# Nanobody mutations at the surface of a bacterial response regulator

A glutamate projecting from a helix into the nanobody's CDR2 loop marked the binding site on the target, a bacterial response regulator containing a CheY-like receiver domain and an HTH DNA-binding domain. All structures and binding effects described here were computed, and none was tested experimentally.

Target sequence: MNSLQSPPEFLQAILEGFVDGILVLTHQRQVLYANITAHRLCHRLAGTSVEHVPSEIWQVCEALIESHDLNPEKLFVIESEVECEEMTLRVRVQWLTLDGIECPCLLVRLQDQNQAVQMLAIAEAQNWRLTQRETQVWILRRSGLSRKRIAANLYISEDTVKKHLGNIKAKRQSYLDEEEWRLNYNSHNPNELCSA

Starting nanobody (VHH) sequence: ELQLVESGGGLVQAGGSLTVSCAASGFTFSDNAMGWSRQAPGKERELVAAISRSGRTLYADTVKGRFTISRDNAKNTLYLQMNSLKPEDTAMYYCAAMILRAGGEVLSMYGYWGQGTQVTVSG

This is the structural model for those sequences.
């Protein structure tokens, strides 16, 4: 059926570029669609392939199914947080009706609570021209770790972490001073905004 | 005041069986999903089994076919029957209540945990 092959490459590219994990599931826990982010997050959570959705995620899906069974006229959204030591994952589940599929599906959005902070920290490190080691320290600091925990994670001393944080602070200040100068001279240069 | 009190843990030989239970109070037991999680020393807490208010069950792959979750709504009690125990099953076992709180059309699911009961599998 040609109508089932409308511009999936365009929509697929949007979904695969999405920062959050996207899953579409049946009531029988079968995966109809998973973007690359969903594959990564499920693997980090359970250590296995996405063919069998992690039990922690499926439990949230079961709550939606049961809530619908009890109140068929209400359209609920269920949110929950699933934690492991390396990740806090916000799970949001809602109903999705697809043309050509008779039973409603489950749309699952997976958001790594720490990923947004890490992405910002990486961008900051690039802008401030941090070294590789300074970048590792900064990512962990922005994730909320203490100097002691950063030192343990990177197998270095707390004094070494303190020195890196001092260097980071200095490089951050130098960047802010330079950026203020650049904005005064190049306020109408859109190419500068796009290249940053 | 919400309370979850686990009991029935102990020492058991590999291949043996054990049942742990959880007495619940301070909420409407029959209206909520319940579950068991476990945490071995140095490992993350993991979901072992869950049971919905309507009785649908969910098991971690590591325990499927060996563990059975059940609930007795008249006694406000949750059970976990553990058979064919392995040394890898050694952990603190926690009772959990999964409570939905309404915020309009969005329901937030929160977990509440008891103090746990120790299960140790030797051999």
């Amino acid at each position: 059926m040609n109508s089932l092959q409308s511009p999936p490459e365009f929509l697929q590219a949007i979904l695969e570029g999405f920062v959050d994990g996207i899953l579409v599931l049946t009531h029988q826990r079968q995966v109809l669609y998973a973007n690359i982010t969903a594959h990564r997050l499920c693997h980090r959570l359970a250590g296995t392939s996405v063919e069998h959705v992690p039990s922690e995620i499926w439990q949230v899906c079961e709550a939606l199914i049961e809530s619908h069974d009890l109140n068929p006229e209400k359209l609920f959204v269920i949110e929950s947080e699933v934690e492991c030591e390396e990740m806090t994952l916000r799970v949001r589940v809602q109903w999705l009706t697809l043309d050509g599929i008779e039973c409603p599906c489950l749309l699952v959005r997976l958001q790594d609570q720490n990923q947004a902070v890490q992405m910002l920290a990486i961008a900051e490190a690039q802008n401030w021209r941090l070294t590789q080691r300074e970048t590792q320290v900064w990512i962990l600091r922005r994730s909320g770790l203490s100097r002691k925990r950063i030192a343990a994670n990177l197998y270095i001393s707390e004094d070494t972490v303190k020195k890196h944080l001092g260097n980071i602070k200095a490089k951050r200040q130098s960047y802010l001073d330079e950026e203020e100068w650049r904005l005064n001279y190049n306020s109408h240069n859109p190419n500068e905004l796009c290249s940053a | 005041e919400l309370q979850l009190v686990e009991s029935g843990g102990g020492l058991v030989q590999a291949g043996g069986s054990l049942t742990v239970s959880c007495a619940a109070s301070g909420f409407t037991f029959s209206d909520n999903a319940m579950g068991w999680s476990r945490q071995a020393p140095g490992k993350e807490r993991e979901l072992v089994a869950a049971i919905s208010r309507s009785g649908r069950t969910l098991y971690a792959d590591t325990v499927k076919g060996r563990f059975t979750i059940s609930r007795d709504n008249a006694k406000n009690t949750l059970y976990l029957q553990m058979n064919s125990l392995k040394p890898e099953d050694t952990a603190m076992y926690y009772c959990a209540a999964m409570i939905l709180r309404a915020g309009g059309e969005v329901l937030s699911m929160y977990g509440y945990w008891g103090q746990g009961t120790q299960v140790t599998v030797s051999g």

Residues were numbered sequentially along each chain, without an antibody numbering scheme. CDR2 lay against the target helix bearing that glutamate, Glu66, while CDR3 paired with the target strand at Val77 and Glu79. Each mutant was made from, and compared with, the best design so far, termed the working design.

## The target helix and its neighboring strand

The S52K/L107F mutant was predicted to lose much of its affinity. Binder Ser52 had hydrogen-bonded to target Glu66, and binder Leu107 had rested against target Phe76 and Ile78. The mutant could not be placed reliably on the target, and the effects of its mutations could not be separated.

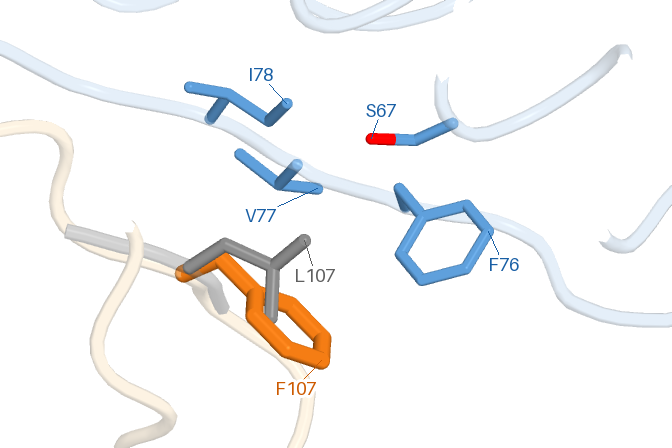
L107F near target Phe76, Val77 and Ile78, with the old side chain in gray, the new one in orange and target residues in blue. Throughout, dashed lines are the polar contacts of just the one model drawn; a bond that most other predictions lack is treated as absent in the text.

Introducing L58D gave tighter predicted binding. Binder Leu58 had contacted target Ser55, Trp58 and Gln59, whereas aspartate formed a salt bridge with target Arg29 and a hydrogen bond to Ser55. A carboxylate apparently suited these polar neighbors better than a hydrocarbon. L58D entered the working design.

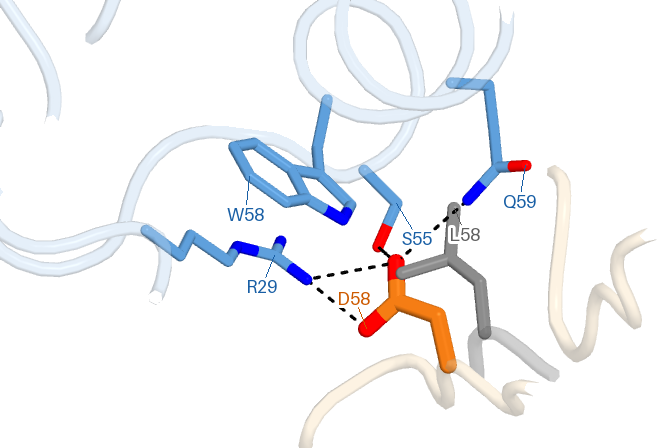
L58D among target Arg29, Ser55, Trp58 and Gln59.

For L100T, modeled binding deteriorated sharply. Binder Leu100 had packed against target Ile78, and with threonine no dependable complex emerged. The shorter, more polar side chain probably could not maintain that hydrophobic contact.

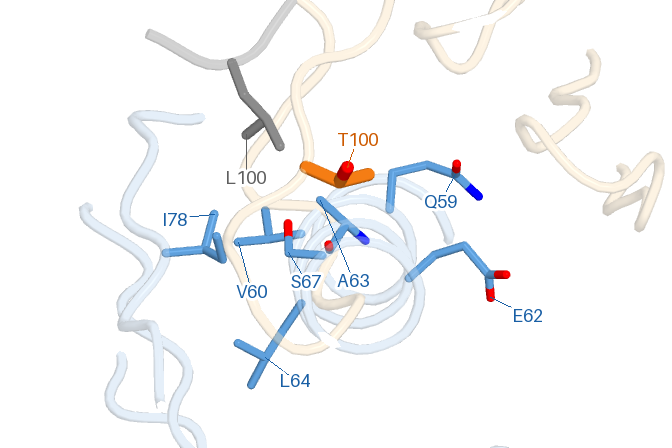
L100T laid onto the earlier design's pose, near target Val60, Ala63 and Ile78.

R56K was computed to be roughly neutral for affinity. Like binder Arg56, lysine lay against target Glu62 and formed a salt bridge with it, suggesting that either long, basic side chain could serve. Arginine was retained.

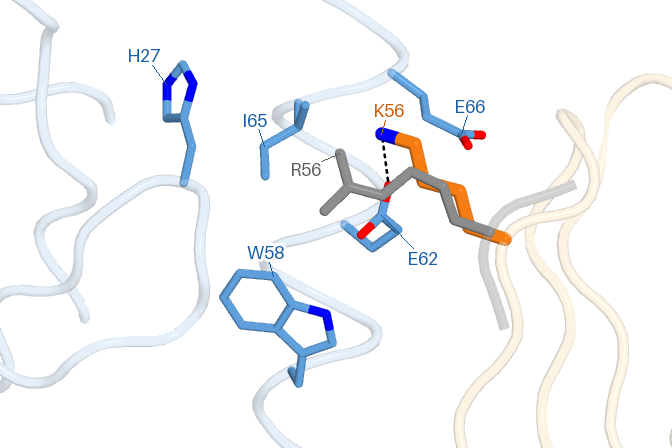
R56K beside target Trp58, Glu62 and Glu66.

With M98S, predicted binding became far looser. Binder Met98 had lain against target Gln59, which serine was probably too short to reach, although the mutant's position was too uncertain to confirm this.

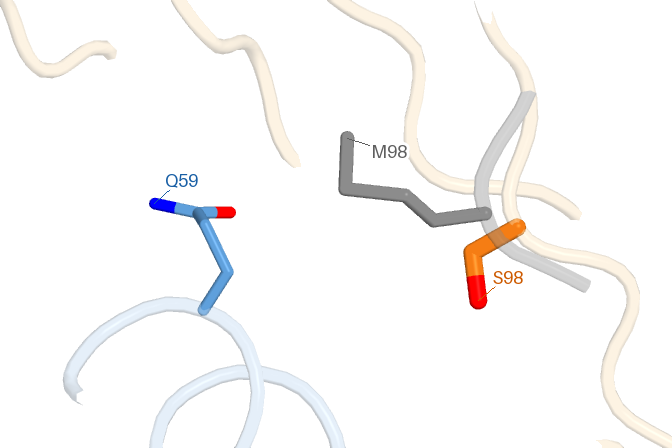
M98S superimposed on the earlier design's pose, beside target Gln59.

Binding of the S52H mutant was expected to deteriorate greatly. Histidine touched target Glu62 but lacked the hydrogen bond from binder Ser52 to target Glu66. Binder Ser54 also lost a hydrogen bond to Glu66, and binder Asp58 lost its bonds to target Arg29 and Ser55. The larger ring may have unseated much of CDR2.

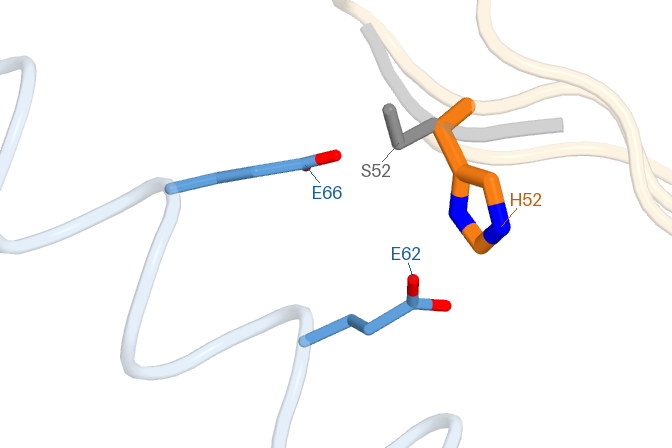
S52H next to target Glu62 and Glu66.

## The strand edge and the CDR2 loop

In the modeled complex, S108R was an affinity-enhancing mutation. Binder Ser108 had only grazed target Glu79, whereas arginine formed a salt bridge with it. Its length and charge probably reinforced the existing backbone pairing with this strand. S108R joined L58D in the working design.

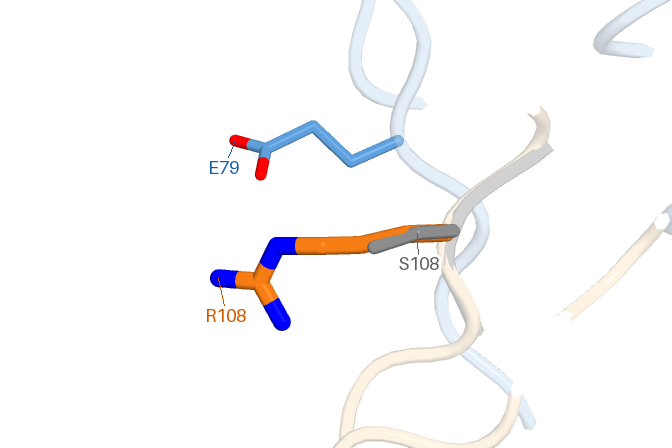
S108R opposite target Glu79.

Introducing R53L/E105T loosened predicted binding. Binder residue 53 kept its packing and backbone hydrogen bond with target Glu66 but lost contact with target Leu70. Binder Thr105 made a backbone hydrogen bond to target Val77, which Glu105 had scarcely touched in the working design's model. Losing arginine's reach and charge may have outweighed that bond, but neither mutation was examined alone.

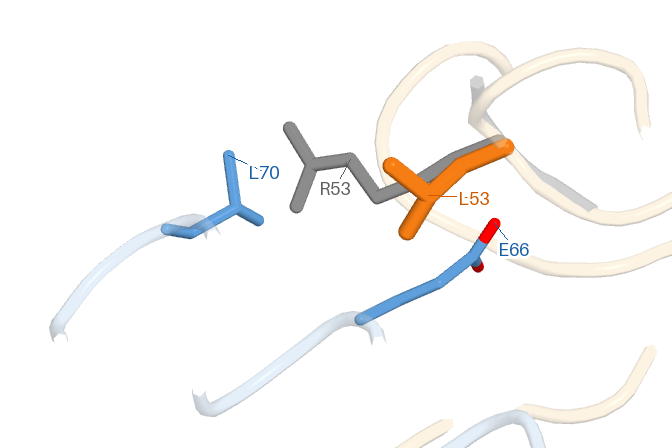
R53L near target Glu66 and Leu70.

For R53N/L107W, computed binding worsened severely. The nanobody shifted: its residue 53 left target Glu66 and Leu70 to brush Asp20, and its residue 107 left the paired strand for target Leu98. Binder Glu44, Ser52 and Ser54 also lost contacts. The displacement could not be assigned to either mutation individually.

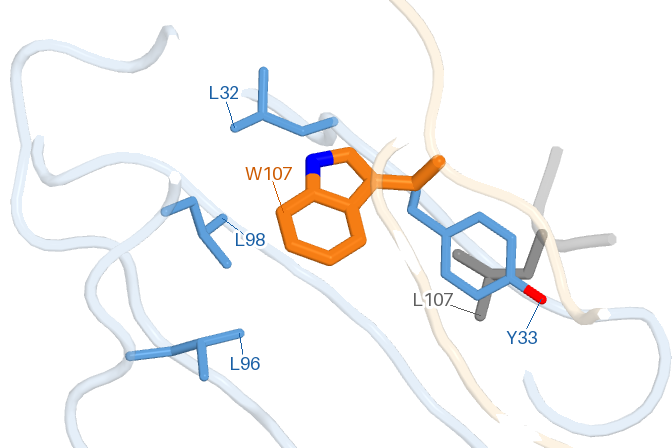
L107W with the old binder laid onto the new pose, near target Leu32, Tyr33, Leu96 and Leu98.

R53H/S54D was predicted to be strongly affinity-reducing. Binder Arg53 and Ser54 had both hydrogen-bonded to target Glu66, and the mutant had no well-defined binding position. Removing a positive charge and adding a negative one beside that glutamate plausibly caused repulsion.

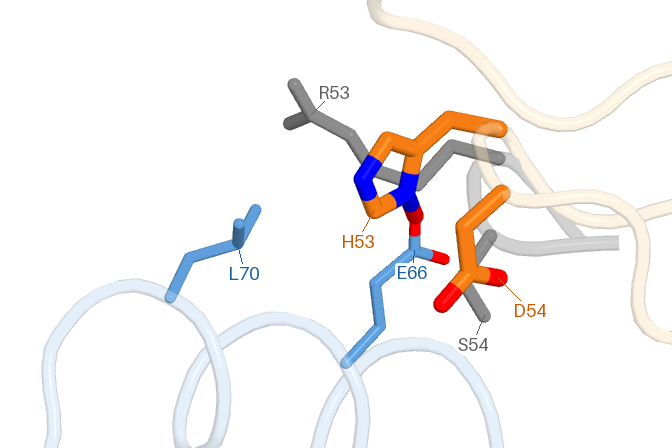
R53H/S54D with target Glu66 and Leu70.

With Y59F, predicted binding held steady. Both binder Tyr59 and its replacement made only marginal contact with target Ser55, so the hydroxyl appeared to contribute little. The working design kept tyrosine.

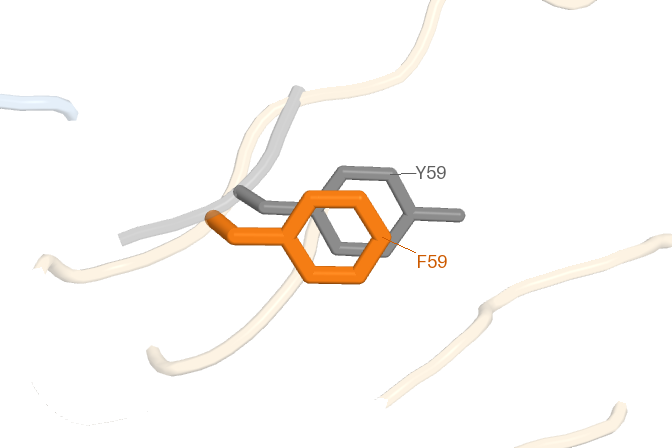
Y59F, with no target residue close enough to be drawn.

For A50K, modeled binding deteriorated markedly. Binder Ala50 had sat against target Gln59, while lysine formed a salt bridge with target Glu62. However, binder Asp58 came close to that same negative charge, and binder Glu44, Leu47 and Ser52 lost packing against target Cys84, Ser55 and Glu62, respectively. Accommodating the long side chain apparently cost more than its salt bridge returned.

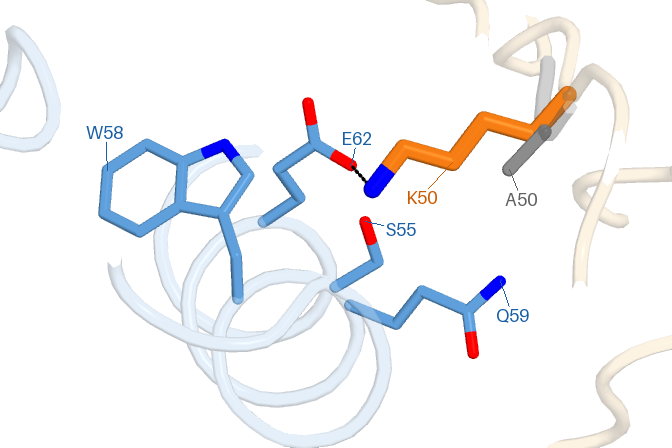
A50K among target Ser55, Trp58, Gln59 and Glu62.

## CDR3 and the rim of the interface

The L107W/G111F mutant had enhanced predicted affinity. Binder Trp107 preserved the backbone pairing with target Val77 and Glu79 and the contact with Phe76, while exchanging target Ile78 for Leu70. Binder Phe111 packed against target Glu56, where glycine had made no consistent contact.

The added aromatic surface probably outweighed losses in CDR2, where Ser52 left target Glu62, Arg53 left target Leu70, and Asp58 lost its hydrogen bond to target Ser55. Tryptophan could thus fit at position 107 in this setting, although its own contribution was not isolated. Both mutations were carried forward.

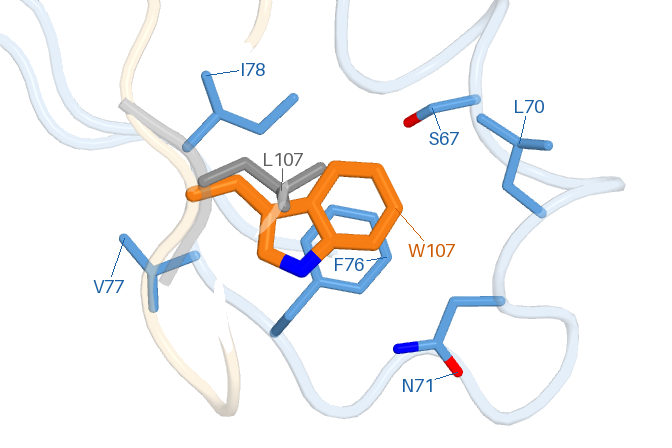
L107W near target Leu70, Phe76 and Ile78.

Introducing V106I/W107L left predicted binding about the same. Binder Ile106 packed against target Val77 and Glu79, which valine had only skimmed. Binder Leu107 regained target Ile78 and binder Arg53 regained target Leu70, while binder Ser52 lost packing against target Glu66. This hinted that Phe111 underlay the preceding gain, although Ile106 might have compensated for the missing tryptophan. The working design was unchanged.

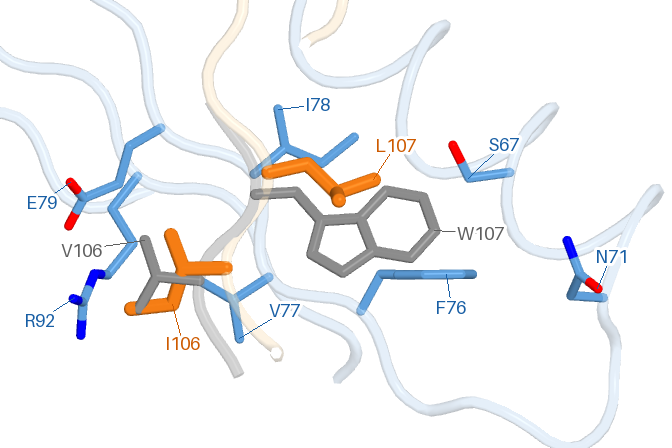
V106I/W107L along target Phe76, Val77, Ile78 and Glu79.

For R56M/E105Y, binding was expected to persist essentially unchanged. Binder Met56 lacked arginine's salt bridge to target Glu62, and binder Ser52 lost packing against target Glu66. Meanwhile, binder Tyr105 kept the backbone hydrogen bond to target Val77 and spread over Leu75, Phe76 and Val77, and binder Val106 also settled against Val77. Gains along the strand may have balanced losses at the helix. Neither mutation was adopted.

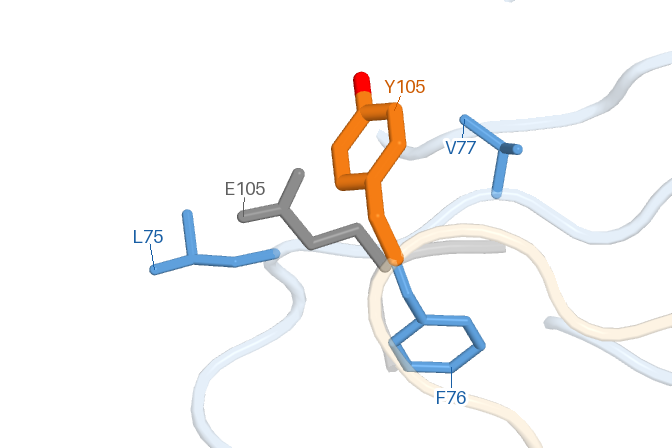
E105Y beside target Leu75, Phe76 and Val77.

## The whole interface

The best design overall carried L58D/L107W/S108R/G111F. Its interface was modeled with confidence, and its predicted binding was far better than that of the starting nanobody.

Final sequence: ELQLVESGGGLVQAGGSLTVSCAASGFTFSDNAMGWSRQAPGKERELVAAISRSGRTDYADTVKGRFTISRDNAKNTLYLQMNSLKPEDTAMYYCAAMILRAGGEVWRMYFYWGQGTQVTVSG

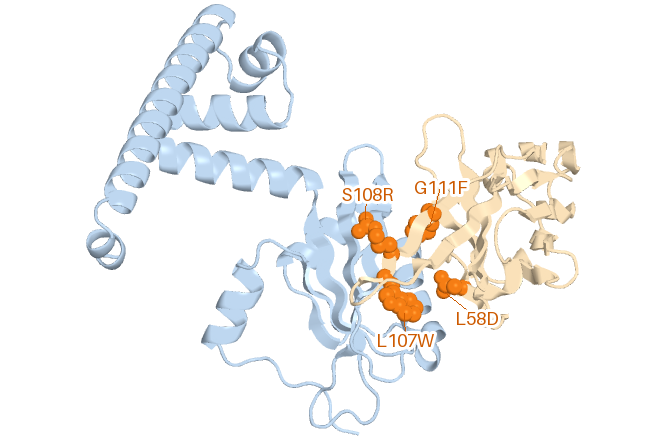
The final complex, with the target in pale blue, the binder in pale orange and the side chains changed by L58D/L107W/S108R/G111F as orange spheres.

Along the target strand, the predictions favored backbone pairing through binder residues 105, 107 and 109, with leucine or tryptophan at 107 against target Phe76 and arginine at 108 opposite target Glu79. They also favored sizeable nonpolar side chains in CDR3: Leu100 against target Ile78, Met98 against target Gln59 and, less certainly, Phe111 against target Glu56. Binder Met109 and framework Glu44 and Leu47 contributed contacts but were never varied.

Along the helix, the predictions favored small residues at binder positions 50 and 52, binder Arg53 and Ser54 around target Glu66, and aspartate at 58 facing target Arg29. Either arginine or lysine at binder position 56 suited target Glu62. The changes to avoid were bulk at 50 or 52, even where it offered a salt bridge, short polar residues at 98 or 100, and, judging only from paired mutations, removal of Arg53 or an acidic residue at 54.